Designing a minibinder for a bacterial DUF4440 protein

A phenylalanine on a target loop, surrounded by side chains from two binder helices, is the landmark of this site on a bacterial DUF4440 domain-containing protein. Nearby lie more aromatic residues, methionines and a few charges. All structures and outcomes here come from prediction, and none has been measured.

Target sequence: MASETADAVLDSGHESVVAELIKRSADSNAALMRGDIDTYRTLIAYTDDFTLMSPFGGTPSHGSEYTPERMEAMGRFFKNGVFRQEVVQSYASADMVVLALIEYQNVEVGELPTQEWPLRVTLVYCREGAKWRLAHRHADPLVGGISLEQAAALARGER

Starting binder, 65 residues in three helices: MKTLSEQFIEEFDELMREGASNDELFELLEEYDERREEAARNGGDPADNARLKNIFAMVVRFRFF

Computed backbone of the complex, before any changes:
Amino acid sequence: MASETADAVLDSGHESVVAELIKRSADSNAALMRGDIDTYRTLIAYTDDFTLMSPFGGTPSHGSEYTPERMEAMGRFFKNGVFRQEVVQSYASADMVVLALIEYQNVEVGELPTQEWPLRVTLVYCREGAKWRLAHRHADPLVGGISLEQAAALARGER
Amino acid sequence: MKTLSEQFIEEFDELMREGASNDELFELLEEYDERREEAARNGGDPADNARLKNIFAMVVRFRFF
């Protein structure tokens, strides 16, 4: 099947990197939710200009705020949580990979999660030499959607 | 009578409305985590303790990760 071989060639330039970053995103967030910040930090490095747009809204967080000490302190708030993700789409070039995801995470109460937190997520990874670093995370809690009335209220700045 | 969870939510929401820095938000988390531990040692409500721990994890995940 010549078209299958041609399709594989057209896709092969980025498929292994995309698969690696999908796995890295899942593994790092699973480590985070279970309270293993050391594994998270091993898997995820931020670009110097990293930004995070929070599901709470507001001004973005910046990479300079993520010292090792702060990361350790923040990581202590997670214990025995679980994580899964669904890939909606990926986009790749030689220097940039974008993942569009739905994330599901839970926190521990005893051995079982008490609440699943679905988020719509965009991750941007940039290549810096031989490494891929996280440049941007944008997330919102709107998996279930909102009404026209809710959207209008948000547009007016009502909380 | 407000629980620790209710107090935390009120203060967190006010800080967010005021545009507080991530340092200020994290200081609030640490303050209430210390108060949570003290309440747990003194026979405080286990349901509120669990609720507050869940709230902390959500805040840290949403705001910082």

Each step alters the working design, the best so far, and is compared with it. Substituted residues always belong to the binder, and the partners they touch belong to the target.

Step 1. What does Glu30 to Gln do in helix 2, where the glutamate has no lasting target contact? Result: The substitution is predicted to be harmless but brings no gain, and is not kept. Glutamine also finds no steady partner, so this charge probably matters little.

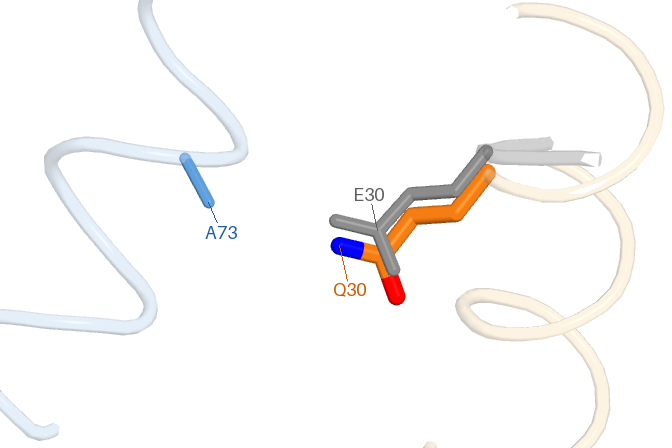
Glu30 to Gln near target Ala73, with the old side chain gray, the new one orange and target residues blue. Throughout, dashed lines are the polar contacts of just the one model drawn; the text follows the consensus of the predictions, so the two can differ.

Step 2. Arg63, in helix 3, lies against target Phe56 and hydrogen-bonds to the Gly57 backbone. What follows from Arg63 to Ile? Result: Binding is predicted to strengthen, and Ile63 is kept. It still touches Phe56, and its backbone bonds to Ser61. The backbone of binder Ala20 now bonds to target Thr59, and binder Arg51 reaches target Leu112. A compact hydrophobic side chain may suit the ring better than a flexible, charged one.

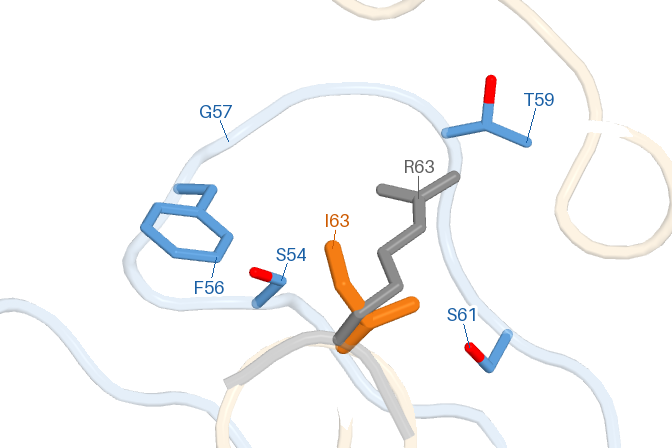
Arg63 to Ile, with target Phe56, Gly57 and Ser61.

Step 3. How does Ala57 to Met fare in helix 3, where alanine touches target Phe78 and Val107? Result: It scores above the working design and is carried forward. The partners are unchanged, and binder Arg51 loses target Leu112. The longer side chain probably fills this hydrophobic patch more fully.

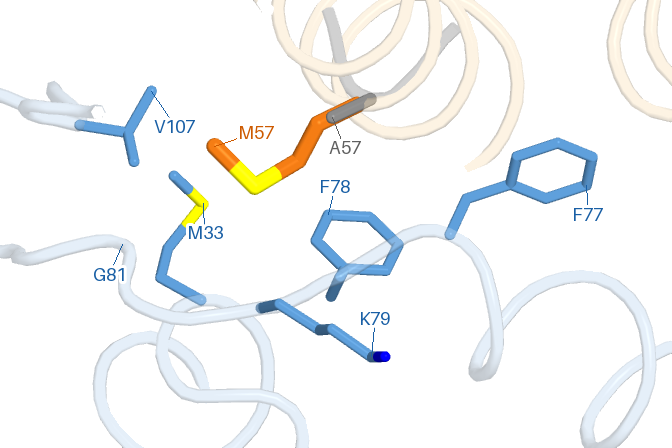
Ala57 to Met, with target Phe77, Phe78 and Val107.

Step 4. Phe62, in helix 3, sits among target Pro55, Phe56, Trp117 and Leu119, its backbone bonded to Ser54. What does Phe62 to His do? Result: Predicted binding weakens, so Phe62 stays. Histidine keeps every contact, but its smaller, more polar ring is probably a poorer match for these nonpolar neighbors.

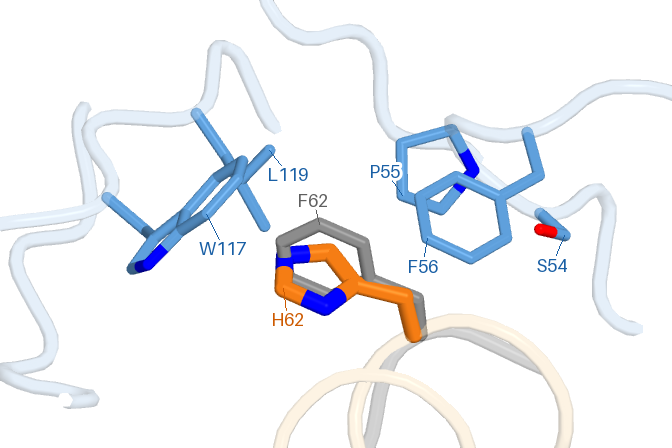
Phe62 to His, with target Pro55, Phe56, Trp117 and Leu119.

Step 5. Phe65, the binder's tail end, nestles among target Leu32, Ile37, Tyr40, Met71, Met74 and Phe78, with a backbone bond to Arg137. What about Phe65 to Ile? Result: It scores far below the working design and is dropped. The Ile37 contact and Arg137 bond disappear, suggesting that isoleucine cannot span this pocket as the ring does.

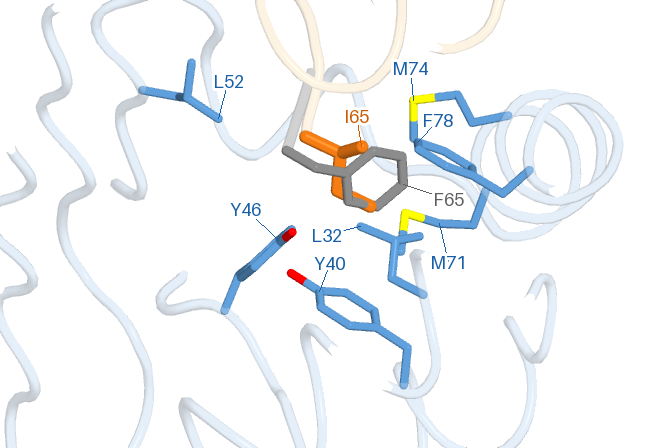
Phe65 to Ile, with target Leu32, Tyr40, Met71, Met74 and Phe78.

Step 6. At the end of helix 3, Phe64 touches target Met74 and bonds through its backbone to Tyr66. How does Phe64 to Leu compare? Result: It is predicted to be harmful and is set aside. The bond survives, but the Met74 contact goes, and binder Phe12 and Met16 leave target Phe56. Despite some new contacts nearby, the ring may be needed to seat this end of the helix.

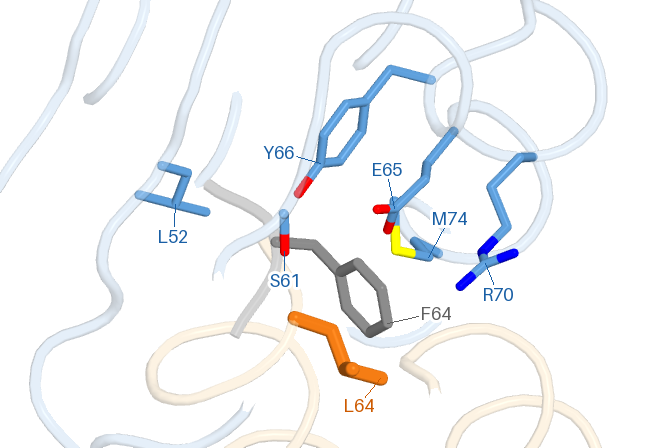
Phe64 to Leu, with target Tyr66 and Met74.

Step 7. What happens with Phe65 to Leu, in the pocket that includes target Ile37 and Tyr40? Result: Binding is predicted to weaken sharply, and Phe65 remains. Leucine picks up Tyr66 but loses Ile37, Tyr40 and the Arg137 bond, while binder Met16 leaves target Phe56. Hydrophobicity alone seems insufficient here.

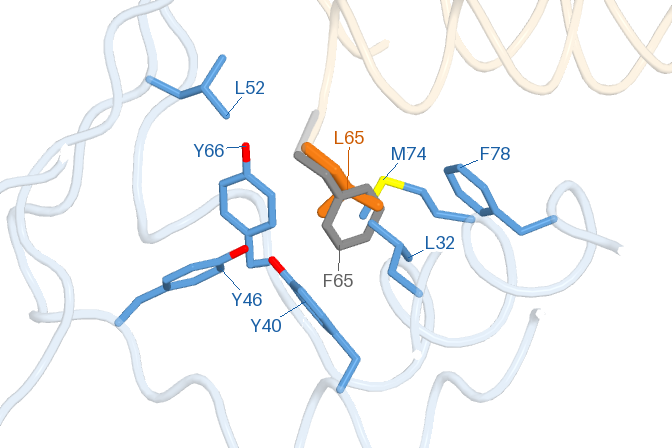
Phe65 to Leu, with target Leu32, Tyr40, Tyr66 and Phe78.

Step 8. Asp33, in helix 2, touches target Phe77. Arg61, in helix 3, forms a salt bridge with target Glu103, hydrogen-bonds to Asn29 and Gln105, touches Met33 and Phe78, and lies near the like-charged Arg137. What do Asp33 to Ser and Arg61 to Glu do together? Result: The pair scores far below the working design and is discarded. Ser33 still touches Phe77. Glu61 pairs with Arg137 but loses Asn29 and faces the negative Glu103. Repulsion is a plausible cause, though this step cannot separate the substitutions.

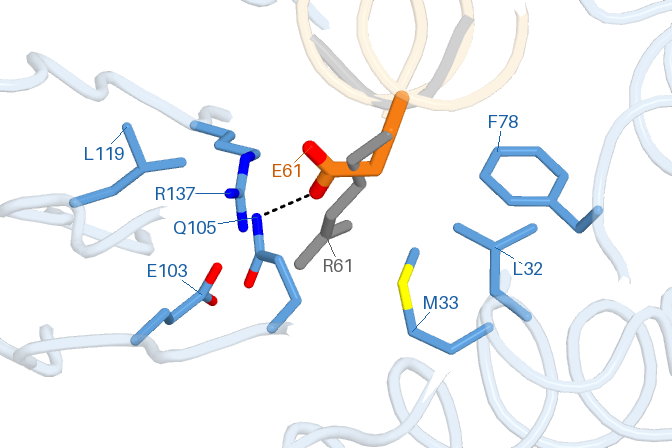
Arg61 to Glu, with target Glu103, Gln105 and Arg137.

Step 9. What does Phe64 to Tyr, which adds a hydroxyl to the ring against target Met74, change? Result: It scores about level with the working design, which stays as it is. Tyrosine retains Met74 and the backbone bond, rests on Tyr66 and hydrogen-bonds to Arg70. Either ring appears to serve, and the added contacts bring no evident gain.

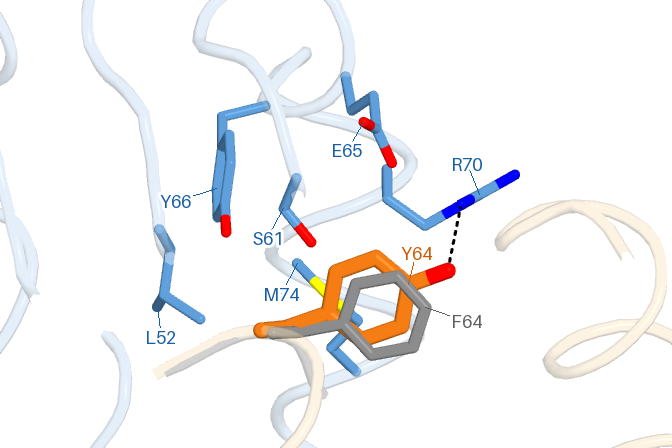
Phe64 to Tyr, with target Tyr66, Arg70 and Met74.

Step 10. Asp33 lies against target Phe77. How does Asp33 to Leu fare? Result: The substitution is predicted to weaken binding and is not adopted. Leucine also touches Phe77, and binder Glu30 gains a salt bridge with target Arg76. The contacts do not explain the decline.

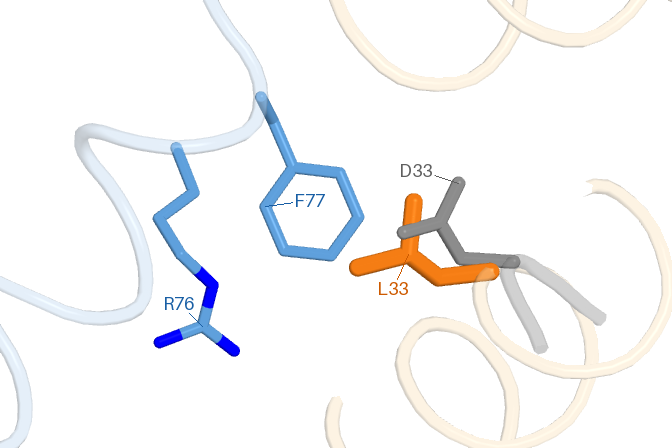
Asp33 to Leu, with target Arg76 and Phe77.

Step 11. Phe62 rests by target Trp117, and Phe65 occupies the Ile37 pocket. What comes of combining Phe62 to Leu with Phe65 to Leu? Result: The pair scores below the working design, so both rings stay. Leu62 keeps its nonpolar partners but loses the Ser54 bond, while Leu65 gains Tyr66 and loses Ile37 and Arg137. Since Leu65 alone fares worse still, the decline cannot be pinned on Leu62.

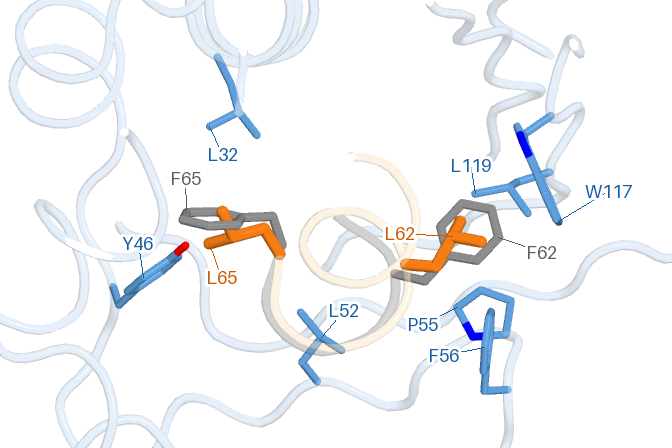
Phe62 to Leu and Phe65 to Leu, with target Leu32, Phe56 and Trp117.

Step 12. In helix 3, Asn54 now touches target Val107, and the binder's own Phe56 touches target Phe77. What do Asn54 to Ala and Phe56 to Leu do? Result: Together they are predicted to be helpful, and both join the working design. Each keeps its partner, and binder Met57 now reaches Phe77 too. Smaller side chains may let the helix settle closer, but neither can be credited alone.

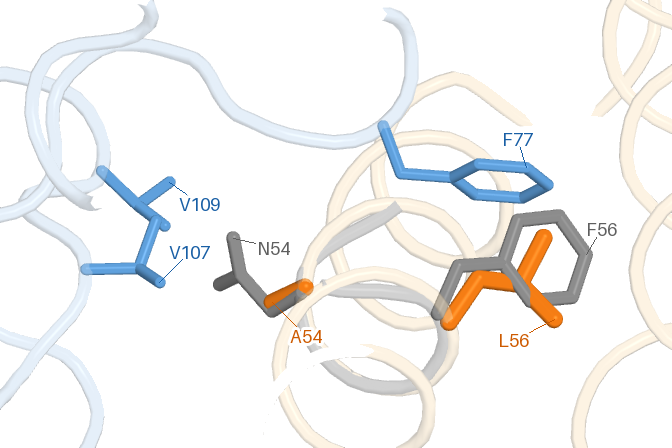
Asn54 to Ala and Phe56 to Leu, with target Phe77, Val107 and Val109.

Step 13. Leu29, in helix 2, also leans on target Phe77. What is the effect of Leu29 to Tyr? Result: Predicted binding weakens greatly, and Leu29 is retained. Tyrosine still touches Phe77 and binder Phe64 gains target Tyr66, but binder Ala54 loses target Val107. The bulkier ring may nudge helix 3 out of position.

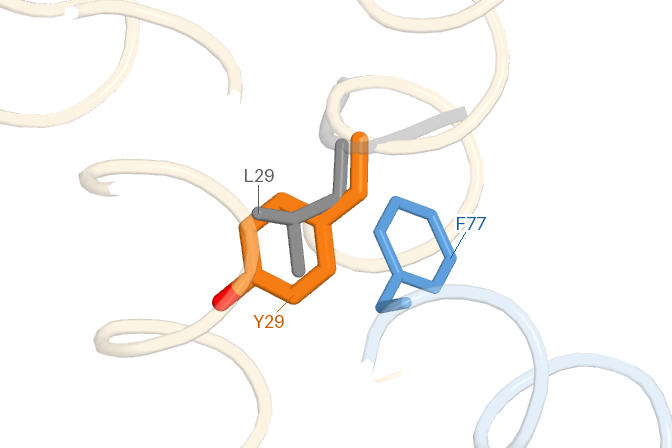
Leu29 to Tyr, with target Phe77.

Step 14. Val60, in helix 3, touches target Met74, Phe77 and Phe78, while Phe62 lies by Trp117. How do Val60 to Ala and Phe62 to Tyr fare together? Result: They score below the working design and are left out. Ala60 loses Met74, Tyr62 loses Trp117, and binder Leu56 leaves Phe77. Either substitution could be loosening the hydrophobic packing.

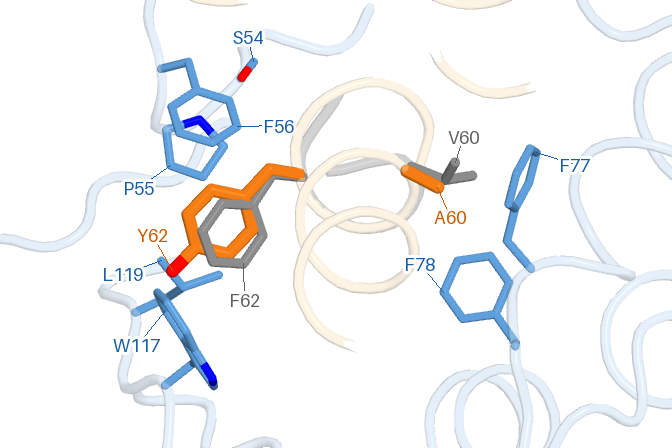
Val60 to Ala and Phe62 to Tyr, with target Phe77, Phe78 and Trp117.

Step 15. Arg61 bonds to target Asn29, Glu103 and Gln105. What does Arg61 to Met, long but uncharged, do? Result: It is predicted to be harmful, so Arg61 stays. Methionine touches Met33, Phe78 and Gln105, but the salt bridge and hydrogen bonds vanish, and binder Ala54 and Met58 leave target Val107. Length apparently cannot replace the polar tip.

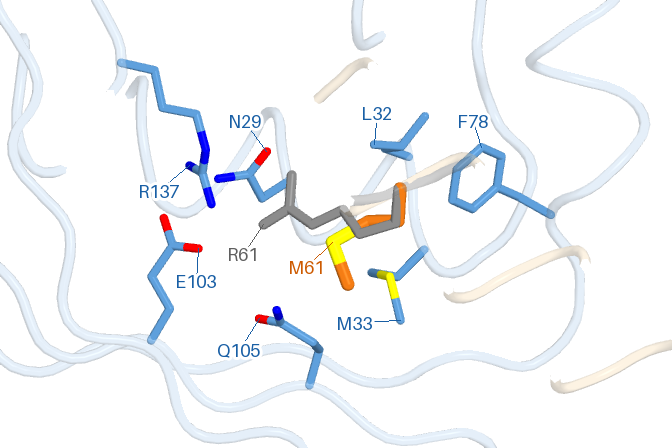
Arg61 to Met, with target Asn29, Glu103 and Gln105.

Step 16. Phe26, in helix 2, covers target Arg70, Ala73, Met74 and Phe77, and Arg61 pairs with Glu103. What follows from Phe26 to Tyr with Arg61 to Ala? Result: The combination scores below the working design and is not kept. Tyr26 loses Ala73, and Ala61 retains only Phe78. Losing the arginine's bonds may account for this, but the share of Tyr26 is unknown.

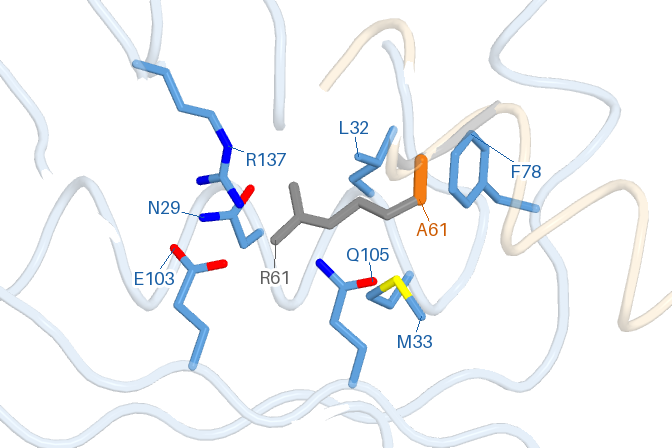
Arg61 to Ala, with target Asn29, Phe78, Glu103 and Gln105.

Step 17. Binder Leu56 rests on target Phe77. How does Leu56 to Trp compare? Result: It scores far below the working design, and leucine stays. Tryptophan touches Phe77, but binder Met57 no longer does, and binder Ala54 loses target Val107. The large ring probably props the helix away, consistent with the smaller residue adopted in step 12.

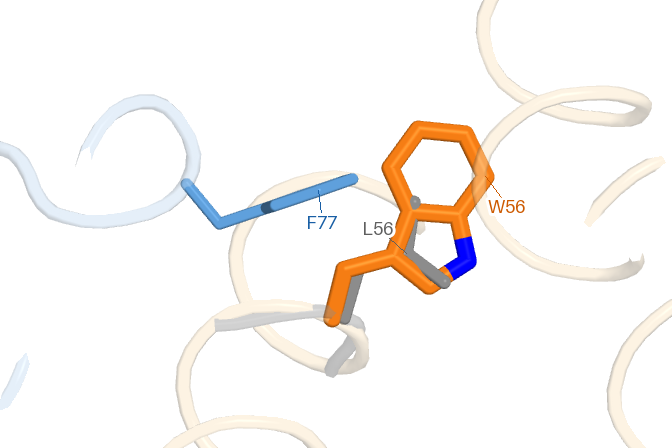
Leu56 to Trp, with target Phe77.

Step 18. What does Arg61 to Glu do by itself, at the position that pairs with target Glu103? Result: It is predicted to be very harmful and is discarded. Glutamate keeps the Gln105 bond, loses Asn29 and sits near Glu103, this time without an Arg137 salt bridge. Charge reversal alone is enough for a large decline, and repulsion probably explains why it costs more than methionine.

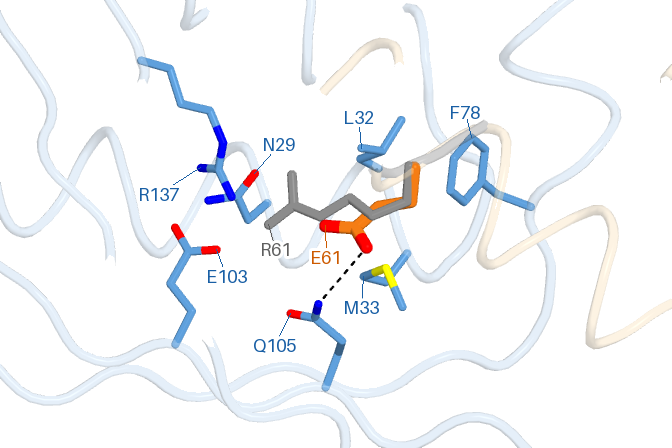
Arg61 to Glu, with target Asn29, Glu103, Gln105 and Arg137.

Step 19. Phe62 touches target Pro55, Phe56, Trp117 and Leu119. What about Phe62 to Arg? Result: Binding is predicted to weaken, and Phe62 remains. Arginine keeps Pro55, Phe56 and the Ser54 bond but loses Trp117 and Leu119. As with histidine, a polar side chain seems ill suited to this hollow.

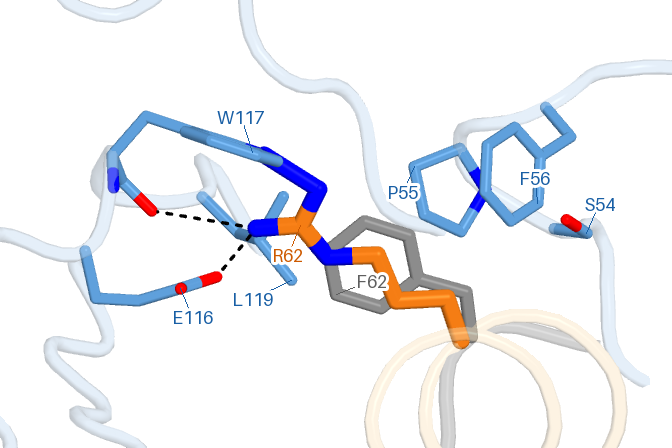
Phe62 to Arg, with target Pro55, Phe56, Trp117 and Leu119.

The best design overall comes from step 12 and carries Asn54 to Ala, Phe56 to Leu, Ala57 to Met and Arg63 to Ile. It scores far above the start, and its interface is predicted with confidence.

Final binder: MKTLSEQFIEEFDELMREGASNDELFELLEEYDERREEAARNGGDPADNARLKAILMMVVRFIFF

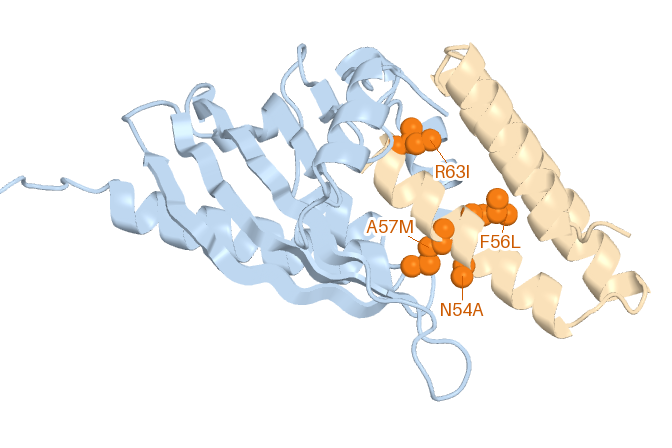
The final complex, with the target pale blue, the binder pale orange and the side chains that differ from the start as orange spheres.

The predictions favor an interface carried by the end of helix 3 and the binder's tail. They prefer phenylalanine at binder position 65 for the Ile37 pocket, phenylalanine at 62 against target Trp117 and Leu119, and phenylalanine or tyrosine at 64 against target Met74. Position 61 does best with arginine, which meets target Asn29, Glu103 and Gln105.

Around these anchors, the predictions favor isoleucine at 63 on target Phe56, methionine at 57 by target Phe78, and alanine at 54 together with leucine at 56. They argue against a negative charge at 61, histidine or arginine at 62, leucine at 33 or 64, and leucine or isoleucine at 65. Beside target Phe77, they favor leucine at both 29 and 56 over the bulkier rings tried there.